Mutational Analysis of a Minibinder Designed Against a PID Domain

The target was a PID domain-containing protein from Euteleostomi.

Target sequence: MTCVCVCFPSPACNVWFLGSVELESLTGYQAVQKAASLILAMDPPSTSTVVHFKVSAQGITLTDNQRKLFFRRHYTVNTVIFCALDPQERKWTRDGCSSAKMFGFVARKSMNGMENVCHLFAEHDPEQPASAIVNFVSKVMIGSLKK

Starting minibinder sequence: QEEEEEEEMDILYEALYEFIQLLQALKEELEQEGGYSKEYYNMLEAIMDAILSIMWRIFFRLASQ

A model of the two together, with the target as the first chain:
Amino acid sequence: MTCVCVCFPSPACNVWFLGSVELESLTGYQAVQKAASLILAMDPPSTSTVVHFKVSAQGITLTDNQRKLFFRRHYTVNTVIFCALDPQERKWTRDGCSSAKMFGFVARKSMNGMENVCHLFAEHDPEQPASAIVNFVSKVMIGSLKK
Amino acid sequence: QEEEEEEEMDILYEALYEFIQLLQALKEELEQEGGYSKEYYNMLEAIMDAILSIMWRIFFRLASQ
């Protein structure tokens, strides 16, 4: 069958990448909350960049086309174990004029390790809210692995 | 505006249903063949990507309400 890839663009959106926090074995809501606390407390503030956040059957792909921090990182579906909004509902601001909801996903550093990293993001476009991203990743991508 | 949004959601749900049916049919065909060729694996992956794309759009339309 040859028509399956014509009708709909790949699931992707632009988000602010705020940083990554190594959390040893921590996961769940506490991991996202701790990552947000650590990143927001940084002095000087962490470097942020807009990344293309793509979700596929293979996992999450982050692309920084401006190459400020990296170019492309892949997180296989087997390593992404949790995704949520900041439990404290804190907002990230830039240039002091806008505020955006934050969310993160937790991924294992390696398939056979116990070490986790939380990658933290903030909303970039109002049409692409963090709640929709989180719901899709947690329910559709991560939830499908339980089968 | 509201009528256009309803029509788009109907299209998305119909497309989702059709691709799920296609996935089930392909899965049954592969089980009868007793194995997975590269061509069948690529078709399965493409169908899964289409389903994910449709679900992504549904999730964002629902979040805009």
């Amino acid at each position: 069958m040859t028509c399956v890839c014509v009708c709909f663009p790949s699931p992707a959106c632009n988000v602010w990448f705020l940083g990554s926090v190594e959390l040893e074995s921590l996961t769940g809501y506490q991991a996202v909350q701790k990552a947000a606390s650590l990143i927001l407390a940084m002095d000087p503030p962490s470097t942020s960049t807009v990344v293309h956040f793509k979700v596929s059957a293979q996992g999450i792909t982050l692309t920084d086309n401006q190459r400020k921090l990296f170019f492309r990182r892949h997180y296989t579906v087997n390593t992404v174990i949790f995704c949520a909004l900041d439990p404290q509902e804190r907002k990230w601001t830039r240039d002091g004029c806008s505020s955006a909801k934050m969310f993160g996903f937790v991924a294992r550093k390696s398939m056979n390790g116990m070490e986790n990293v939380c990658h933290l993001f903030a909303e970039h476009d109002p049409e692409q809210p963090a709640s929709a991203i989180v719901n899709f990743v947690s329910k559709v991508m991560i939830g499908s692995l339980k089968k | 505006q509201e009528e256009e949004e309803e029509e788009e959601m109907d299209i998305l749900y119909e497309a989702l249903y059709e691709f799920i049916q296609l996935l089930q049919a392909l899965k049954e065909e592969l089980e009868q063949e007793g194995g997975y060729s590269k061509e069948y694996y690529n078709m399965l992956e493409a169908i899964m990507d289409a389903i994910l794309s449709i679900m992504w759009r549904i999730f964002f339309r629902l979040a805009s309400q």

Every structure and outcome described here was a computational prediction, not a laboratory measurement.

The first variant introduced p.Phe19Leu into the binder's first helix and p.Glu45Tyr and p.Leu52Ile into its second. The starting design could not be placed reliably on the target, so the original residues had no assignable contacts. The variant came out behind in the prediction. Its placement was also uncertain, leaving no structural explanation.

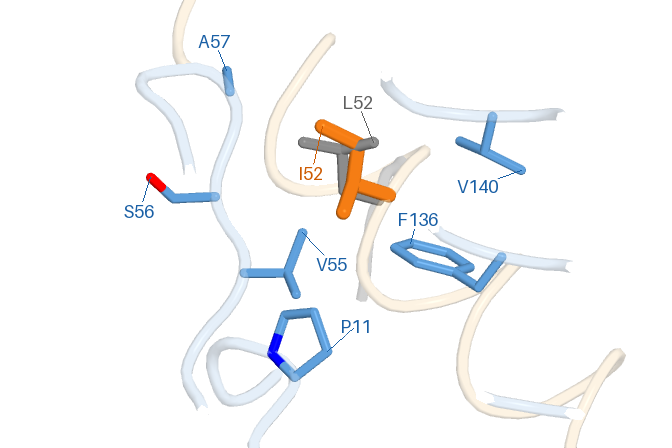
Binder mutation p.Leu52Ile, with the old side chain in gray, the new one in orange, and target residues including Pro11, Ser56 and Phe136 in blue. Each close-up shows one of several predicted models, with close polar atoms joined by dashes; the text follows the consensus of the predictions, so the two can differ.

The second variant, again made from the starting design, paired p.Phe19Leu with p.Ser53Leu, which replaced a small polar residue on the second helix. Neither original residue had a defined partner. It too came out behind, and the added hydrophobic side chain brought no settled binding mode.

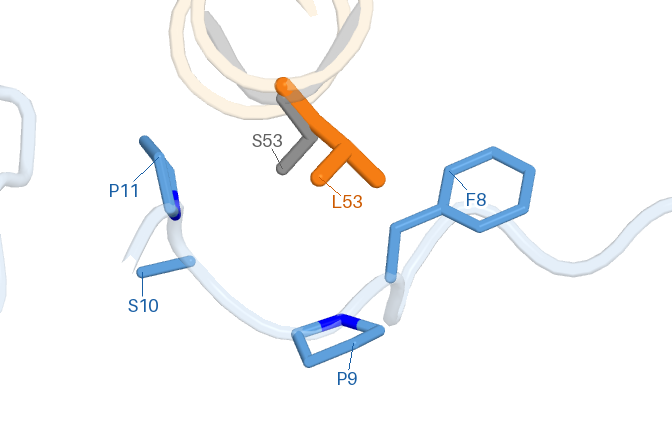
Binder mutation p.Ser53Leu beside target residues Phe8 to Pro11.

Next, p.Gln24Phe on the first helix was combined with p.Ala50Arg on the second, at positions likewise without assignable contacts. This variant came out ahead in the prediction and became the running best. The binder now had a defined placement, with its Phe24 resting against target Ala57, Ser144 and Leu145, while its Arg50 found no lasting partner. The aromatic ring plausibly supplied a hydrophobic anchor that glutamine could not, although the mutations were not tested separately.

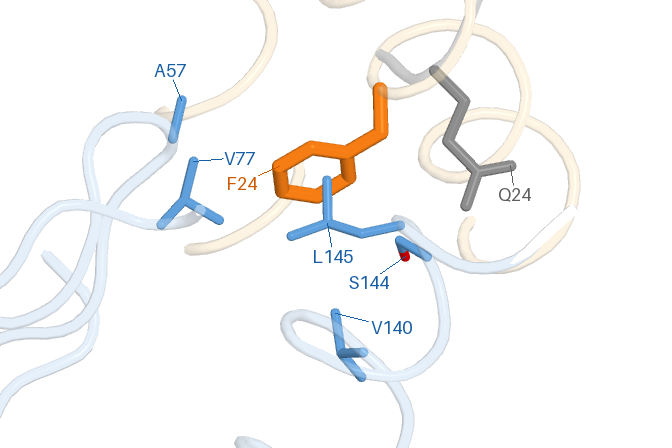
Binder mutation p.Gln24Phe near target Ala57, Ser144 and Leu145, with the old binder superimposed on the new pose.

The fourth variant carried p.Lys27Leu, p.Ser53Thr and p.Phe59Tyr. In the running best, binder Lys27 grazed target Ala57 and Val77, Ser53 met target Phe8 and hydrogen-bonded to the Pro9 backbone, and Phe59 lay against target Ala132, Asn135 and Phe136. The prediction put this variant far behind. It lost its reliable placement, so the damage could not be traced to a particular contact.

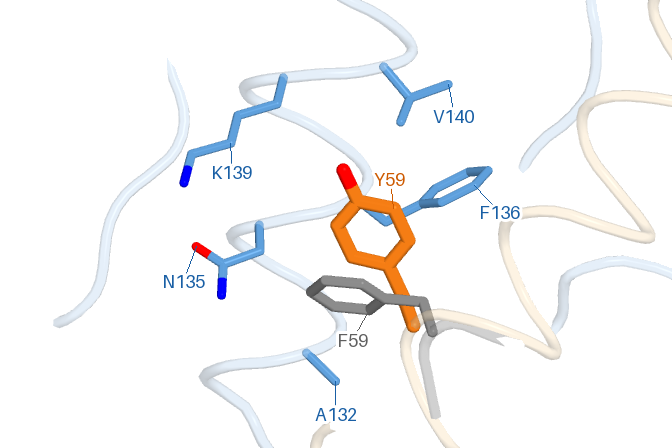
Binder mutation p.Phe59Tyr with target Ala132, Asn135 and Phe136.

In the fifth variant, p.Ile20His altered a residue that lightly touched target Val140 and Ser144, and p.Phe59Thr removed the ring lying on target Ala132, Asn135 and Phe136. The pair came out behind. Placement again became uncertain, perhaps because a polar histidine was poorly suited to the neighborhood of target Val140.

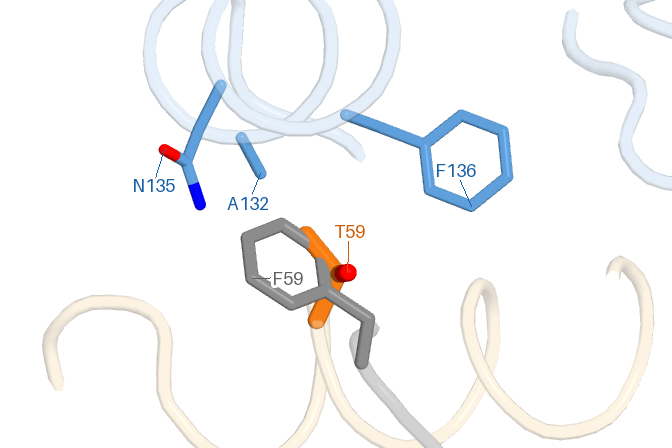
Binder mutation p.Phe59Thr facing target Ala132, Asn135 and Phe136.

The same p.Phe59Thr was then combined with p.Tyr13Phe and p.Tyr17Leu on the first helix. Binder Tyr13 had brushed target Phe136 and Val140, while Tyr17 had contacted target Val140 and hydrogen-bonded to the Lys139 backbone. This variant came out far ahead, and all three mutations entered the running best. Binder Phe13 and Leu17 both sat against target Val140, and Thr59 against target Ala132 and Phe136, although packing on target Phe8 was lost. Wholly nonpolar side chains probably suited Val140 better than the tyrosines had. Because Thr59 appeared on both sides of the comparison, ahead here and behind before, its own contribution remained unclear.

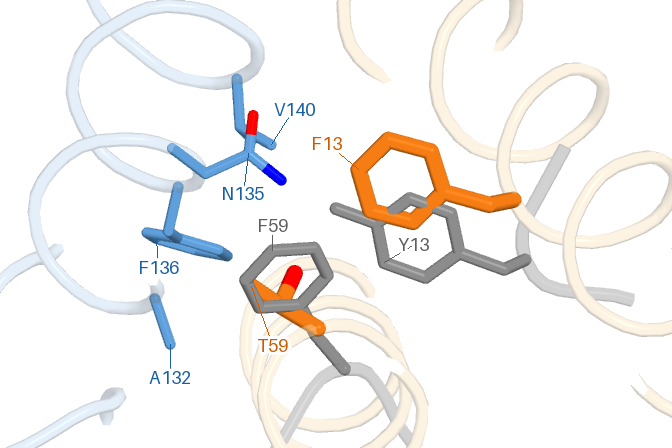
Binder mutations p.Phe59Thr and p.Tyr13Phe with target Ala132, Asn135, Phe136 and Val140.

The seventh variant comprised p.Lys27Trp, p.Leu52Asn, p.Trp56Leu and p.Thr59Ser. Binder Lys27 had hydrogen-bonded to the target's Ala57 backbone. Binder Leu52, Trp56 and Thr59 had all met target Phe136, with the tryptophan also covering target Pro11 to Cys13. The result fell far behind in the prediction. No dependable placement remained, possibly because so much nonpolar surface had been withdrawn from around Phe136 at once.

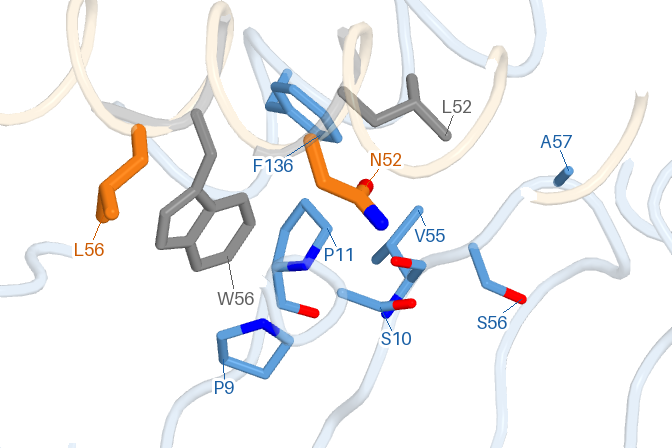
Binder mutations p.Trp56Leu and p.Leu52Asn near target Pro11, Ser56 and Phe136, with the variant superimposed on the earlier pose.

The eighth variant brought together p.Glu6Arg, p.Ser37Asp in the binder's loop, p.Met43Arg and p.Glu45Val. Only Glu45 had steadily engaged the target, lying against its Ala57 and Gln58 and hydrogen-bonding to the latter. The variant came out ahead and became the running best. Binder Val45 only skimmed this target loop, but binder Lys27 and Tyr41 now hydrogen-bonded to Gln58, and Leu52 exchanged target Pro11 for Ala57. Removing the glutamate may have freed Gln58 for new partners, though the altered surface charge could also have mattered.

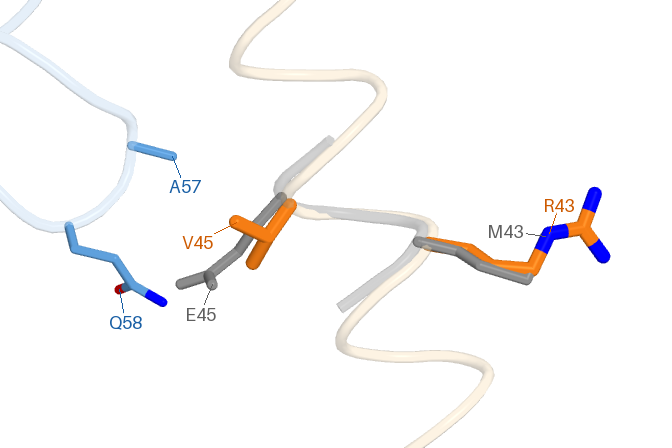
Binder mutations p.Glu45Val and p.Met43Arg with target Ala57 and Gln58.

The mutations p.Ser53Ala and p.Phe60Leu followed. Binder Ser53 had hydrogen-bonded to the target's Pro9 backbone, and Phe60 had nestled among target Gln128, Pro129, Ala132 and Ile133. This variant came out about level and was not retained. Binder Ala53 touched target Phe8, Leu60 kept only target Gln128, and Trp56 traded target Ala12 and Cys13 for Ala132 and Ile133. The tryptophan may have compensated by covering surface that the phenylalanine had vacated.

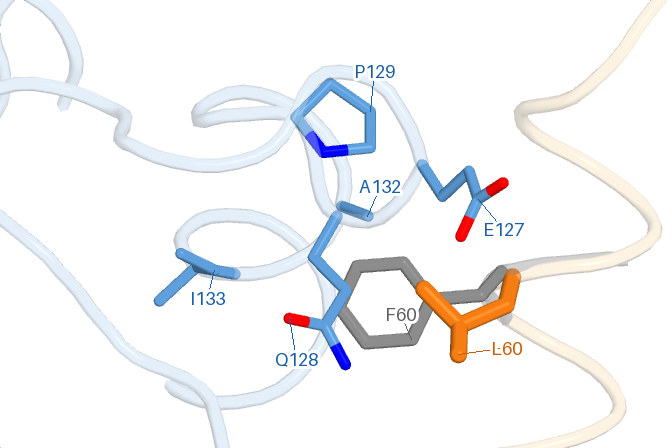
Binder mutation p.Phe60Leu near target Gln128, Pro129, Ala132 and Ile133.

The tenth variant contained p.Glu28Asp, p.Asp49Gly and p.Ala63Lys. Binder Glu28 had no stable partner, Asp49 hydrogen-bonded to the target's Ala57 backbone, and Ala63 just reached target Pro129 and Ala132. In the prediction it finished far behind. The binder shifted, none of the new residues held a contact, and binder Phe13 and Lys27 disengaged from target Val140 and Gln58, respectively. Glycine may have both removed a locating hydrogen bond and loosened the second helix.

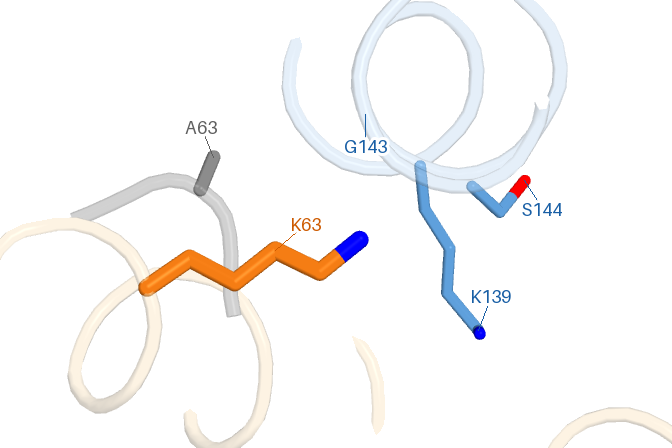
Binder mutation p.Ala63Lys with target Lys139, Gly143 and Ser144, the old binder overlaid on the new pose.

Another variant changed the second helix through p.Met48Val, p.Ser53Asp and p.Trp56Val. The methionine had contacted target Ala57, the serine the target's Pro9 backbone, and the tryptophan target Pro11 to Cys13 and Phe136. It came out behind the running best. Binder Val48 still met Ala57, and Asp53 formed a hydrogen bond to target Ser10 and a salt bridge with target Lys54, but Val56 reached only Phe136. The new polar interactions apparently did not make up for the broad indole surface.

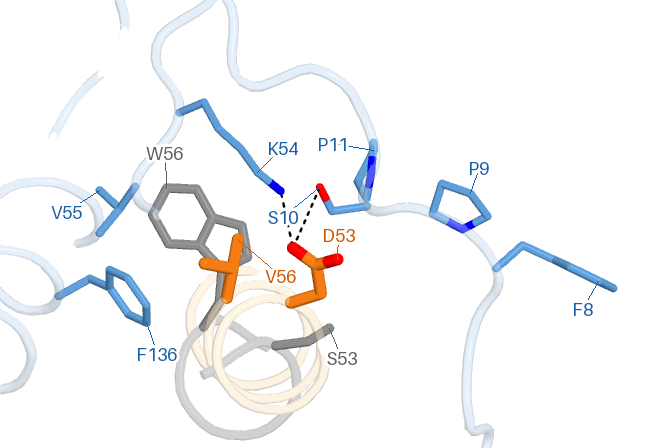
Binder mutations p.Trp56Val and p.Ser53Asp among target Ser10, Pro11, Lys54 and Phe136.

The twelfth variant combined p.Glu14Asp, p.Asp49Tyr, p.Thr59Ser and p.Ala63Leu. Binder Glu14 had formed a salt bridge with target Lys139, Asp49 had bonded to the target's Ala57 backbone, Thr59 had rested on target Ala132 and Phe136, and Ala63 had grazed target Pro129 and Ala132. The combination came out far behind. Binder Asp14 lost the salt bridge, probably for lack of reach, Tyr49 leaned on target Ser10 instead of bonding to Ala57, and Ser59 made only glancing contacts. These losses seemed to outweigh new packing of Leu63 on target Ala132 and Asn135.

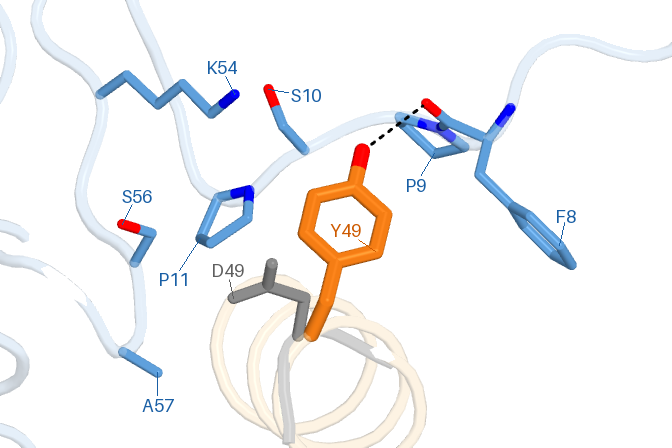
Binder mutation p.Asp49Tyr with target Ser10, Lys54, Ser56 and Ala57.

Next came p.Phe24Tyr, p.Met48Leu and p.Phe60His. Binder Phe24 had occupied the patch formed by target Ala57, Ser144 and Leu145, Met48 had adjoined target Ala57, and Phe60 had covered target Gln128, Pro129, Ala132 and Ile133. The prediction left this variant far behind. Binder Tyr24 lay instead against target Thr76 to Asn78, Leu48 kept its partner, and His60 hydrogen-bonded to Gln128 but lost Pro129 and Ile133. The bonds to target Gln58 also disappeared. One interpretation was that the patch occupied by Phe24 could not accommodate an added hydroxyl.

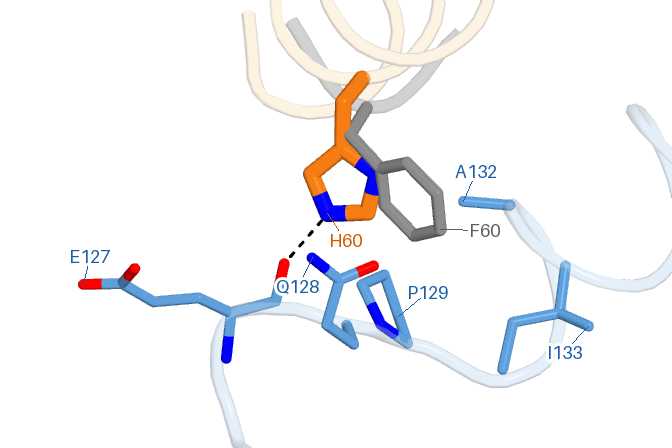
Binder mutation p.Phe60His beside target Gln128, Pro129, Ala132 and Ile133.

The fourteenth variant paired p.Glu18Arg, at a position without steady contact, with p.Phe60Leu, again replacing the ring between target Gln128 and Ile133. It finished roughly level, leaving the running best unchanged. As before, binder Leu60 touched only Gln128 while Trp56 picked up target Ala132 and Ile133, supporting the idea that the tryptophan could cover for a smaller hydrophobic neighbor.

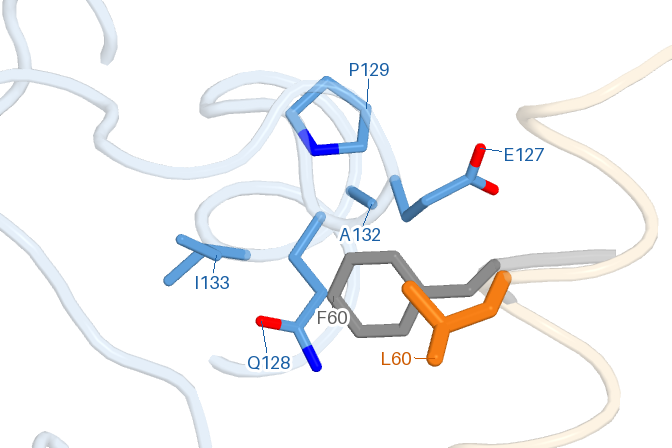
Binder mutation p.Phe60Leu with target Glu127 to Pro129, Ala132 and Ile133.

With p.Phe24Ile, p.Met48Asn and p.Phe60Gly, the fifteenth variant returned to the binder residues that had shared target Ala57 and to the ring beside target Pro129. It came out behind in the prediction. Binder Ile24 retained only target Leu145, Asn48 had no consistent partner, and Gly60 scarcely reached the target. Hydrogen bonds to target Ala57 and Gln58 were also lost. Despite some gains elsewhere, the smaller side chains probably left both regions underpacked.

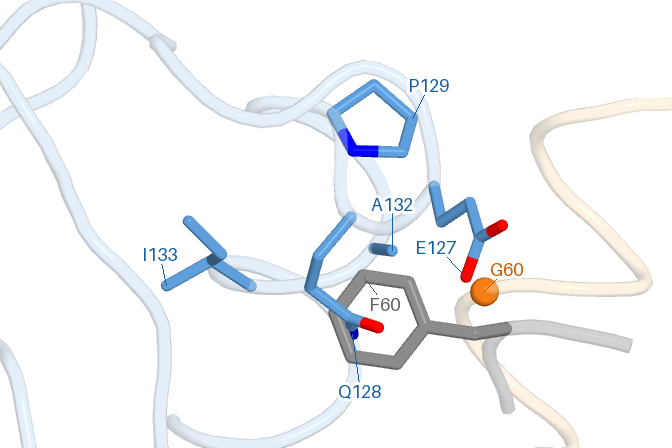
Binder mutation p.Phe60Gly near target Glu127, Gln128 and Ala132.

The sixteenth variant carried p.Glu14Gln, p.Phe24Asn, p.Lys27Arg and p.Phe60Gly. The original residues had engaged, respectively, target Lys139, the Leu145 patch, Gln58 and the surface around Pro129. This set came out far behind. The binder changed position, with its Asn24 on target Asn78, Arg27 brushing target Thr76 and Asn78, and Gln14 and Gly60 detached. Losing both aromatic rings along with the salt bridge may have left too little to hold the original orientation.

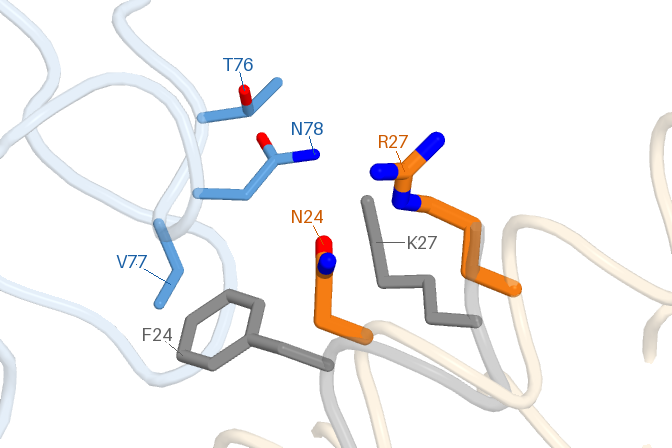
Binder mutations p.Phe24Asn and p.Lys27Arg near target Thr76, Val77 and Asn78, with the old binder superimposed on the new pose.

In the seventeenth variant, p.Leu17Ala shortened a side chain resting on target Val140, and p.Lys27Ile replaced a hydrogen-bond donor to target Gln58. The prediction placed it behind. Binder Ala17 only grazed target Lys139, Ile27 made no stable contact, and Phe13 and Tyr41 lost target Val140 and Gln58, respectively. New hydrogen bonds from binder Gln21 to the target backbone at Lys139 and Val140 apparently failed to compensate.

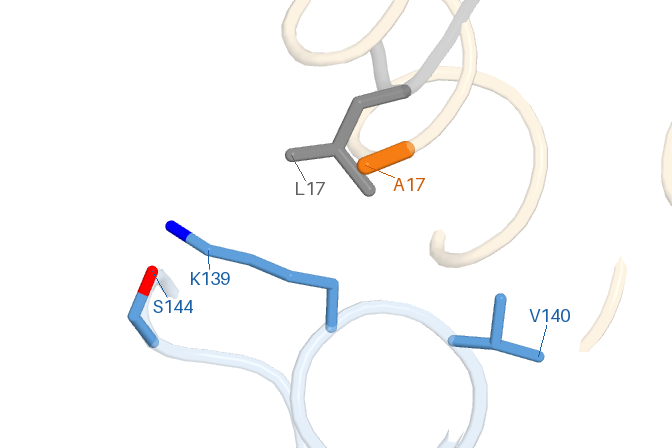
Binder mutation p.Leu17Ala with target Lys139, Val140 and Ser144.

The eighth variant was therefore the best overall, coming out far ahead of the starting design with a confidently predicted interface. It carried p.Glu6Arg, p.Tyr13Phe, p.Tyr17Leu, p.Gln24Phe, p.Ser37Asp, p.Met43Arg, p.Glu45Val, p.Ala50Arg and p.Phe59Thr.

Final minibinder sequence: QEEEEREEMDILFEALLEFIQLLFALKEELEQEGGYDKEYYNRLVAIMDRILSIMWRITFRLASQ

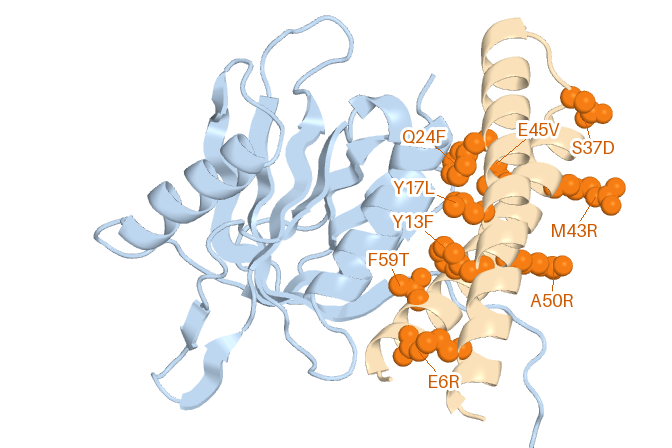
The whole final complex, with the target in pale blue, the binder in pale orange, and side chains differing from the start as orange spheres.

Because mutations were always made in groups, preferences at single positions remained inferences. The predictions favored a hydrophobic face spanning both binder helices. On the first, it comprised nonpolar Phe13 and Leu17 over target Val140, and Phe24 against target Ala57, Ser144 and Leu145. On the second, it comprised Met48 on target Ala57, Met55 on target Val140, and Leu52, a large Trp56 and Thr59 around target Phe136, with either phenylalanine or leucine at position 60. Favored polar contacts joined binder Glu14 to target Lys139, binder Asp49 to the target's Ala57 backbone, and binder Lys27 and Tyr41 to target Gln58, whereas the hydrogen bond from binder Ser53 appeared dispensable. The predictions disfavored variants that made binder position 24 smaller or more polar, shrank Leu17 or Trp56, put glycine or histidine at position 60, or replaced Glu14, Lys27 or Asp49, even when new contacts formed elsewhere.